Mutations in a minibinder against a Myxococcota SET domain methyltransferase

The target is a SET domain-containing protein-lysine N-methyltransferase from Myxococcota, and the design is a 63-residue helical minibinder. All structures and binding outcomes here come from computation rather than experiment.

Target sequence: MTGAARKREYLPASWLDPRLEVRPSPIDGHGIFATAPIEKGKTIIIWGGQVFTREDIAAGRALRRSYTAISEDLFLGNVAGQEHTADDYINHACDPAVWMLDEVTLATRRRLAVGDEVTIDYAMYLDADWEPEACRCGSRLCRGSITSEDWQKPELFERYGYHFSPFLNERIRKLRA

Starting binder sequence: VTIPPMSDEDRARARRVFAADPNPPNGEFGAAYDEYGSNPPRLTPSEIVDLFAAFLKRREAAQ

Computed backbone of the complex, before any changes:
């Protein structure tokens, strides 16, 4: 249709494929699980919420552990004081079930069976504000840790290509140029 | 694959419908997304809003 530029707009809340359910997870706390088979390459989560600046984050306006970086300077998530939505429970795994197609779109990297946990590698979207954590995902590919600098690791680019958040893809392009 | 551009009013309406259901209507949004087609190509966030707005407008016109 037209080629006219428009402001980027996001869904006011996240969408999850109806075959997903939050349950207790052996990885940590709660996680998201498939309740029916899901084919490879299927979009199953689209993040939504409110856009926050770094100043908003520093002021505590975003719900802790709900927001993700969507660009170098902006974040998307739930407002402080809200209850967590189902998408907030996605756990990290070093051999993840999904990867990113853009800054809000998560698609399966492989077929999921009933009962499989929907996991993502947090390296695909973490920015510098993330405090390093030990990883207990149990994967044979486990790095032992989760850090905001993991996007730099060549083996992750080998596995994921440009299926990081777009702002990290740009950093990766510059790193590899 | 194209999604017609929606007016600011159409998009604002779509956002209000989506926000009024704090558990987004998987049936309505899912149906709109499925009518769009296969997973590739992928939609931008703005196109996702346009998709839902177009779906709602079409559904209203059919009533």
């Amino acid at each position: 249709m037209t080629g006219a530029a428009r402001k980027r707009e996001y869904l006011p809340a996240s969408w999850l494929d109806p075959r997903l359910e939050v349950r207790p997870s052996p990885i940590d706390g709660h996680g998201i699980f498939a309740t029916a088979p899901i084919e490879k390459g299927k979009t199953i989560i689209i993040w939504g919420g409110q856009v926050f600046t770094r100043e908003d984050i520093a002021a505590g306006r975003a719900l802790r552990r709900s927001y993700t970086a969507i660009s170098e300077d902006l974040f998307l998530g739930n407002v402080a004081g809200q209850e967590h939505t189902a998408d907030d429970y996605i756990n990290h795994a070093c051999d993840p079930a999904v990867w990113m197609l853009d800054e809000v779109t998560l698609a399966t990297r492989r077929r999921l069976a009933v009962g499989d946990e929907v996991t993502i590698d947090y390296a695909m979207y973490l920015d510098a504000d993330w405090e390093p954590e030990a990883c207990r995902c149990g994967s044979r590919l486990c790095r032992g840790s989760i850090t905001s600098e993991d996007w730099q690791k060549p083996e992750l680019f080998e596995r994921y290509g440009y299926h990081f958040s777009p702002f990290l893809n740009e950093r990766i392009r510059k790193l590899r140029a | 694959v194209t999604i017609p551009p929606m007016s600011d009013e159409d998009r604002a309406r779509a956002r209000r419908v989506f926000a009024a259901d704090p558990n987004p209507p998987n049936g309505e949004f899912g149906a709109a997304y499925d009518e769009y087609g296969s997973n590739p190509p992928r939609l931008t966030p703005s196109e996702i809003v346009d998709l839902f707005a177009a779906f709602l407008k079409r559904r209203e016109a059919a009533q």

The site consists mostly of loops, centred on the target's N-terminal stretch from Arg6 to Pro18 and extending to Lys42, Thr43 and the strand residue Ile46. It mixes charged side chains with hydrophobic ones such as Leu11, Pro12 and Trp15. Each mutant is made from the running best, initially the starting design, and compared with it. Residues belong to the binder unless marked as the target's.

The first mutant, Phe18Leu with Pro24Ala, ranks lower. In the starting design, Phe18 of helix 1 rests against target Leu11, Pro12 and Ala13, while the loop residue Pro24 has no stable contact. The mutant cannot be placed reliably on the target, so its contacts are unknown.

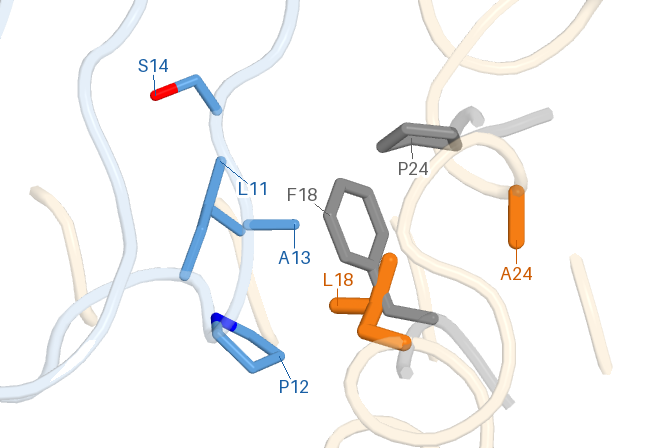
Phe18Leu and Pro24Ala near target Leu11 to Ser14, with old side chains in gray, new ones in orange and target residues in blue. Throughout, dashed lines are the polar contacts of just the one model drawn; the text follows the consensus of the predictions, so the two can differ.

With Asn26Leu and Asp50Trp, computed binding goes down. Asn26, in a loop, lies against target Pro18, and Asp50 in helix 3 forms a salt bridge with target Arg6. Tryptophan cannot supply that charge, but the binding mode is uncertain and either mutation could be responsible.

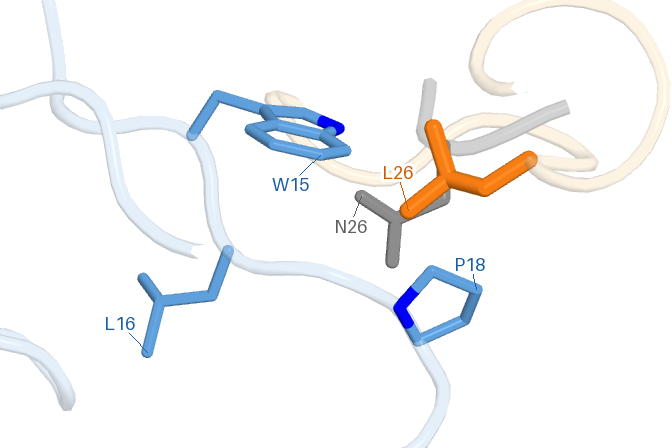
Asn26Leu near target Trp15, Leu16 and Pro18.

Combining Phe18Met and Phe29Gln gives a poorer predicted binder. Phe29 in helix 2 normally covers target Leu11, Trp15 and Ile46. No dependable model of the complex emerges, plausibly because flexible side chains, one of them polar, replace two rings on a hydrophobic surface.

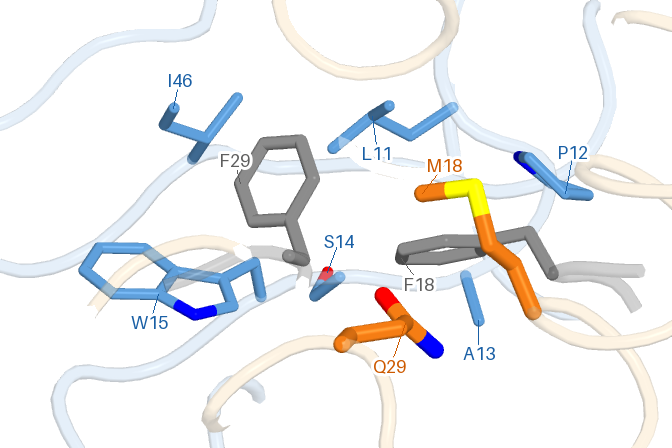
Phe18Met and Phe29Gln near target Leu11 to Trp15 and Ile46.

Phe18Leu alone is predicted to be harmful. This mutation is enough to leave the binder's placement unresolved. Leucine is still hydrophobic, which suggests that the broad ring of phenylalanine matters for spanning target Leu11 to Ala13.

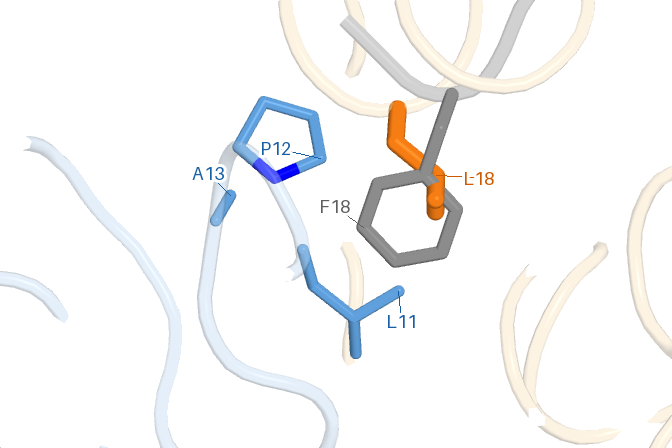
Phe18Leu beside target Leu11, Pro12 and Ala13.

Pro22Ala ranks higher and becomes the running best. Neither proline nor alanine at this loop position holds a contact, although Arg11 now lies against target Arg6. A more flexible loop might help, but the contacts do not establish a cause.

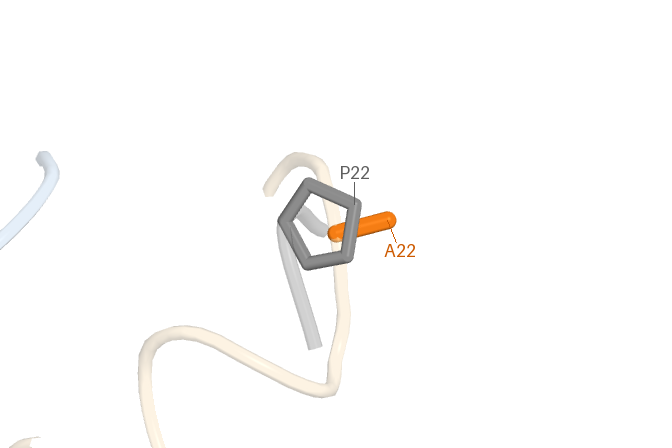
Pro22Ala, with no target residue close enough to be drawn.

Computed binding goes up with Gly30His and Val49Ile, and both are kept. Gly30 in helix 2 only grazes target Trp15, whereas histidine reaches target Pro18. In helix 3, Ile49 meets target Glu9 and Tyr10, as valine did. The added ring may contribute, though the mutations are not separated. The gain comes despite Ser46 losing its hydrogen bonds to the backbone of target Glu9 and Asp50 losing its salt bridge.

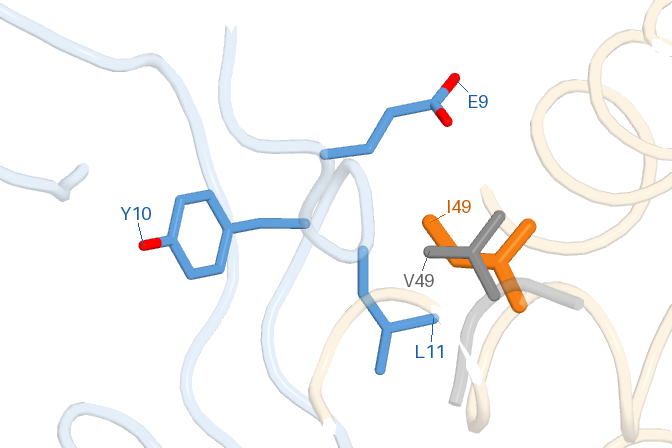
Val49Ile beside target Glu9, Tyr10 and Leu11.

Phe29Tyr is a poorer predicted binder. The ring leaves target Trp15 and Ile46 for Ala13 and Ser14, and tyrosine hydrogen-bonds to the backbone of target Ala13. The binder shifts, and Phe18 loses touch with target Leu11, Ala13 and Trp15. The new polar bond apparently does not repay the lost hydrophobic packing.

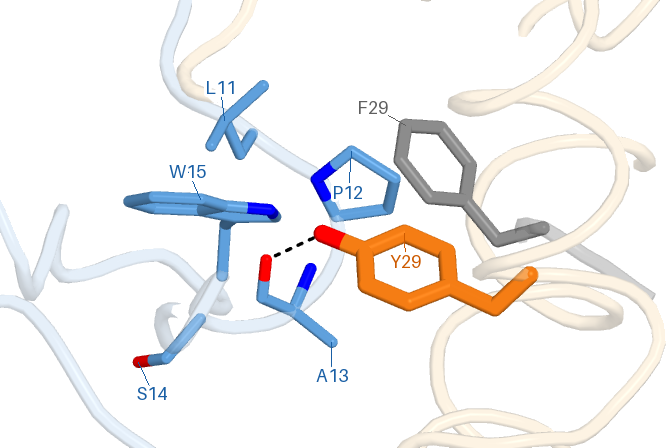
Phe29Tyr near target Leu11 to Trp15, with the old binder laid onto the new pose.

Ala12Glu is predicted to be helpful and is carried forward. This helix 1 position has no persistent contact before or after. However, Arg11 gains a hydrogen bond to the backbone of target Arg8, while Arg15 bonds to the backbone of target Lys7 and leans on target Arg8. The added negative charge may ease the approach of these arginines to a basic segment.

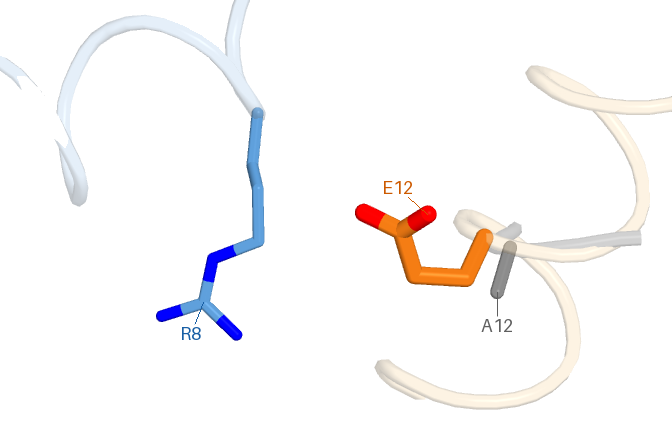
Ala12Glu near target Arg8.

Leu51Ala ranks far lower. Neither side chain at this helix 3 position engages the target, yet the newly gained arginine contacts disappear. Others form, including a salt bridge from Asp8 to target Arg6. Leucine may support the binder's own fold, which would make the damage indirect.

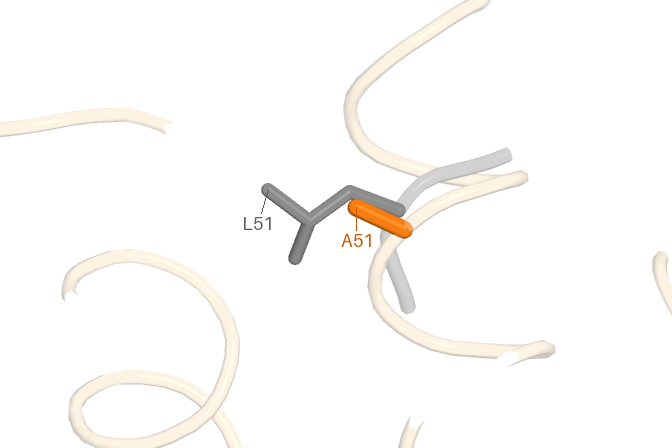
Leu51Ala, with no target residue within drawing range.

Ser38Ala with Pro40Phe lowers computed binding. Both positions are in helix 2 and initially lack stable contacts. Ala38 gains none, but Phe40 reaches target Ile46 and Tyr33 meets target Trp15. The binder also moves, and its arginines release target Lys7 and Arg8, which may outweigh the added packing.

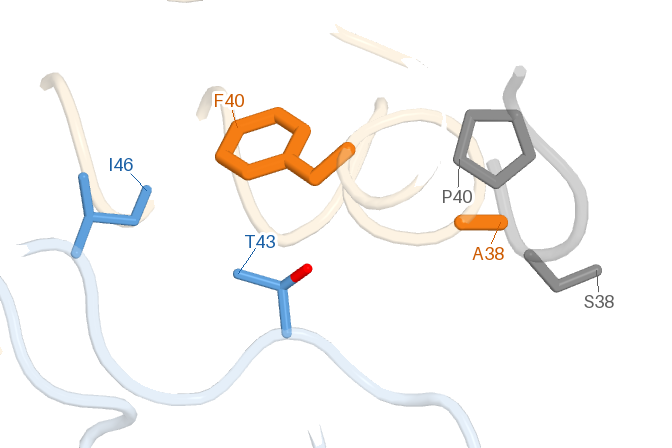
Pro40Phe and Ser38Ala, with target Thr43 and Ile46 drawn and the old binder laid onto the new pose.

Asp8Glu is predicted to be harmless, ranking about the same, and is not kept. Both acids at this helix 1 position merely brush target Arg8, so the extra length appears to offer little. Arg15 stops packing against that residue without evident cost.

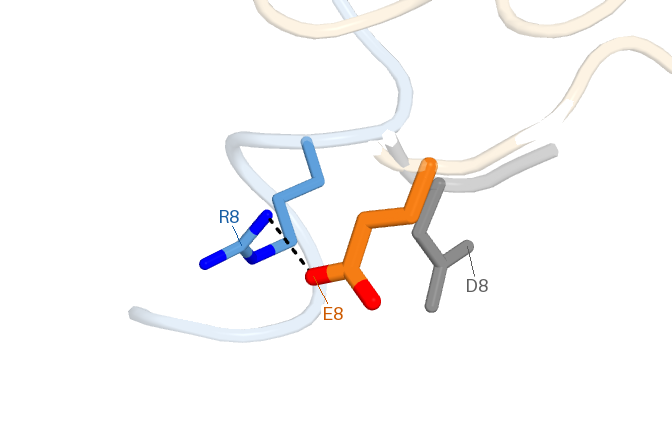
Asp8Glu near target Arg8.

Computed binding falls sharply with Leu43Ile. Both isomers at this loop position make only marginal contact with target Asp102. Elsewhere, the arginines lose their hold on target Lys7 and Arg8, and Arg11 sits near the like charge of target Arg6. Isoleucine's branching close to the backbone may distort the loop, though local contacts do not explain the drop.

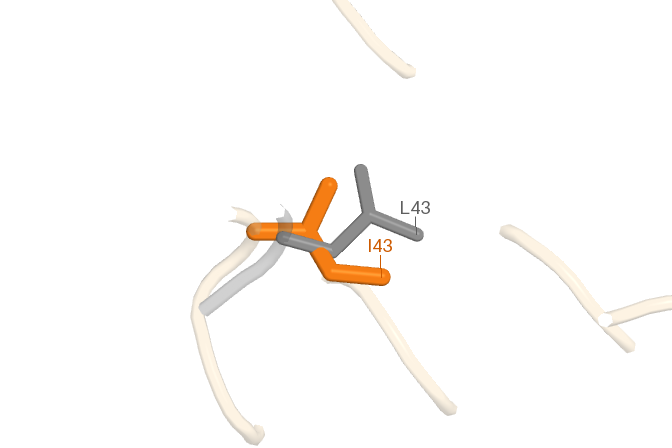
Leu43Ile, with no target residue near enough to be shown.

Ala19Ile is a much poorer predicted binder. Isoleucine in helix 1 still touches target Pro12, as alanine did, and Ile49 gains target Leu11, but the arginine contacts with target Lys7 and Arg8 are lost. The larger side chain may prevent the helix from seating closely.

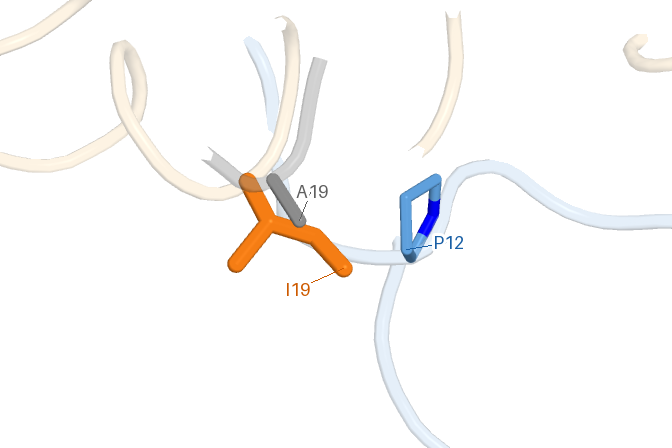
Ala19Ile against target Pro12.

The triple mutant Pro24Asp, Pro41Asp and Leu43Met ranks higher and becomes the running best. Of these loop residues, Asp24 and Met43 have no lasting contact. Asp41, unlike proline, lies against target Thr43 and hydrogen-bonds to its side chain and backbone. In the shifted pose, Asn23 bonds to the backbone of target Ser14 and Leu16, and Arg15 forms a salt bridge with target Glu9. These gains may offset the lost contacts with target Lys7 and Arg8, though no single mutation can be credited.

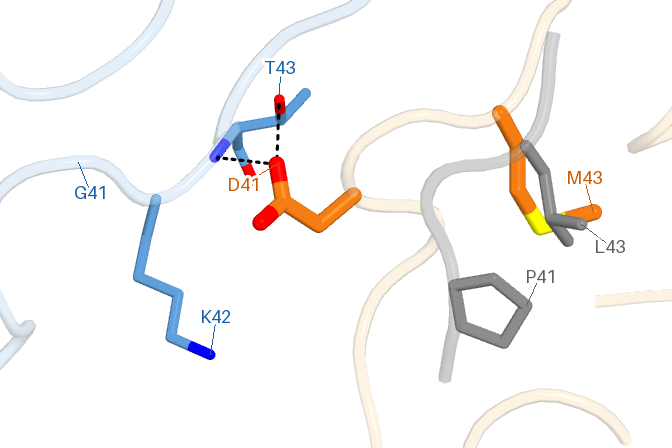
Pro41Asp and Leu43Met, with target Gly41, Lys42 and Thr43 drawn and the old binder laid onto the new pose.

Ala19Arg with Phe29His is predicted to be harmful. Arg19 stays on target Pro12, but the more polar His29 scarcely reaches target Trp15, where phenylalanine packed. As the binder shifts, Asn23 trades target Ser14 and Leu16 for His84 and Thr85, and Tyr33 leaves target Pro18. Bulk at position 19 and polarity at position 29 are both plausible causes.

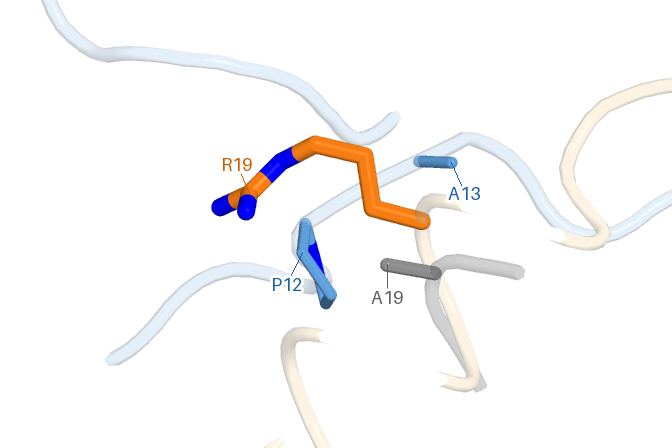
Ala19Arg near target Pro12 and Ala13.

For Ala19Gly with Asn39Gln, computed binding goes down steeply. Beforehand, Ala19 touches target Pro12, and Asn39 in helix 2 just skims target Lys42 and Thr43. The mutant's position on the target is indeterminate. Glycine removes the contacting methyl group and may weaken helix 1, but an effect of glutamine cannot be excluded.

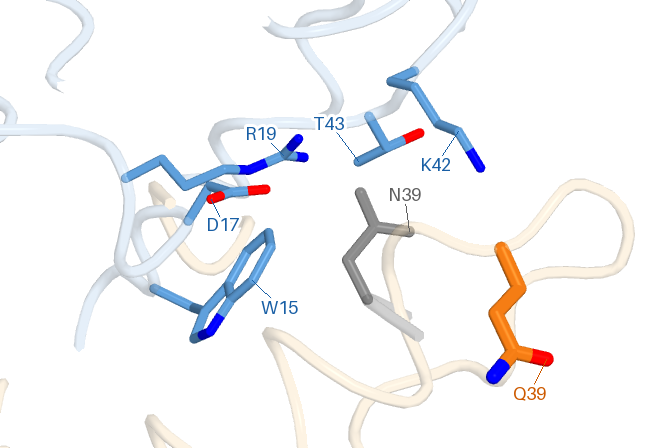
Asn39Gln near target Trp15, Asp17, Arg19, Lys42 and Thr43, with the mutant laid onto the earlier design's pose.

Asp50Ala ranks lower. Asp50 no longer has a stable target partner, and alanine finds none. Ser46 gains packing with target Glu9, while Tyr33 loses target Trp15 and Pro18. The effect seems indirect, and these contacts leave its origin unclear.

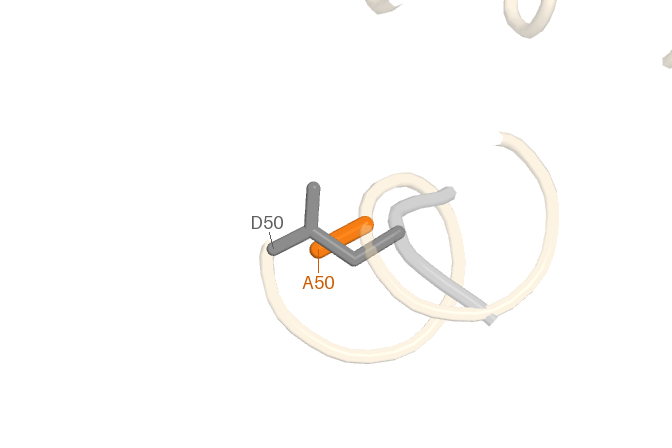
Asp50Ala, with no target residue close enough to appear.

Pro40Phe with Ala54Asp gives a better predicted binder, and both are retained. In the current pose, Pro40 touches target Trp15 and Ile46, while its replacement packs against Trp15 alone, a reasonable aromatic pairing. Position 54 in helix 3 stays out of contact. Ser46 settles against target Glu9, and Asp41 loses its packing on target Thr43 but keeps its hydrogen bonds. Pro40Phe ranked lower earlier alongside Ser38Ala, so the difference may lie in the accompanying mutation or the changed pose.

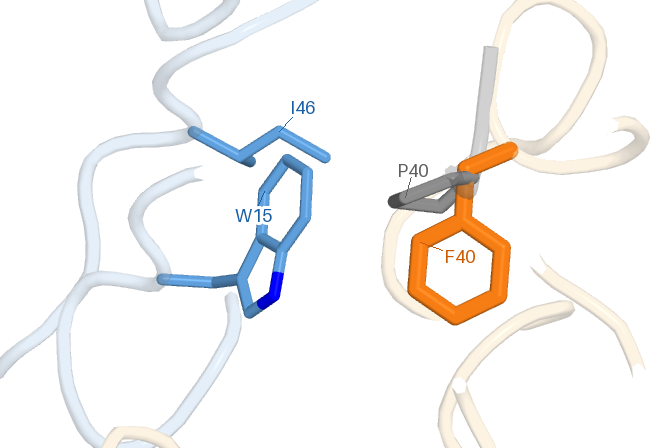
Pro40Phe near target Trp15 and Ile46.

Computed binding goes down with the reversions Asp41Pro and Ile49Val. Proline has neither a charge nor a backbone NH, and it forfeits aspartate's salt bridge with target Lys42 and hydrogen bonds with target Thr43. Valine only glances off target Glu9 and Leu11, whereas isoleucine packs against Leu11. Either loss could account for the result.

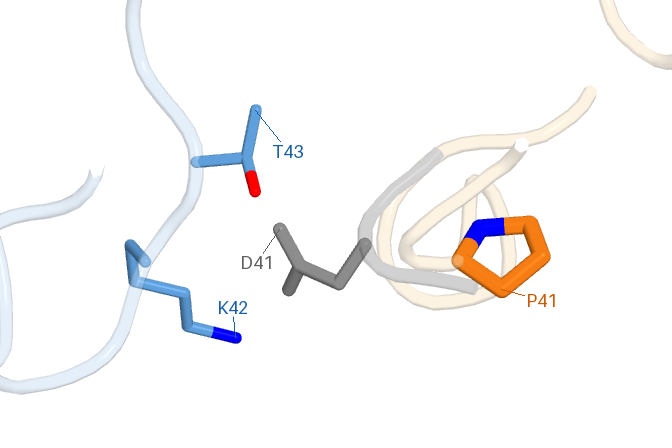
Asp41Pro beside target Lys42 and Thr43.

The overall best design therefore carries Ala12Glu, Pro22Ala, Pro24Asp, Gly30His, Pro40Phe, Pro41Asp, Leu43Met, Val49Ile and Ala54Asp. It ranks far higher than the start, and its interface is predicted with confidence.

Final binder sequence: VTIPPMSDEDRERARRVFAADANDPNGEFHAAYDEYGSNFDRMTPSEIIDLFADFLKRREAAQ

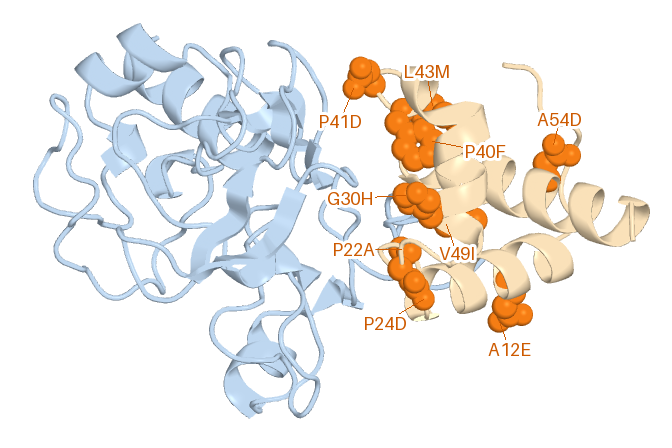
The final complex, with the target in pale blue, the binder in pale orange and side chains that differ from the start as orange spheres.

The predictions favor a binder that covers the target's hydrophobic loop residues with rings and closely fitting aliphatic groups. Phe18 spans target Leu11 to Ala13, with small Ala19 against target Pro12. Phe29, Tyr33 and Phe40 gather around target Trp15, His30 and Tyr33 meet target Pro18, and Pro45, Ile48 and Ile49 contact target Leu11. Single mutations support phenylalanine at 18 and 29 and alanine at 19 most directly.

Around this patch, the favored design supplies complementary polar groups. Arg11, Arg15 and Ser46 engage target Glu9, Asn23 bonds to the backbone of target Ser14 and Leu16, and Asp41 pairs with target Lys42 and Thr43. Glutamate at 12 is also favored despite making no stable contact. The predictions argue against replacing the ring at 18, adding polarity at 29 or enlarging 19. They also disfavor isoleucine at 43 and alanine at 50 or 51, even though those positions contribute little or no direct contact.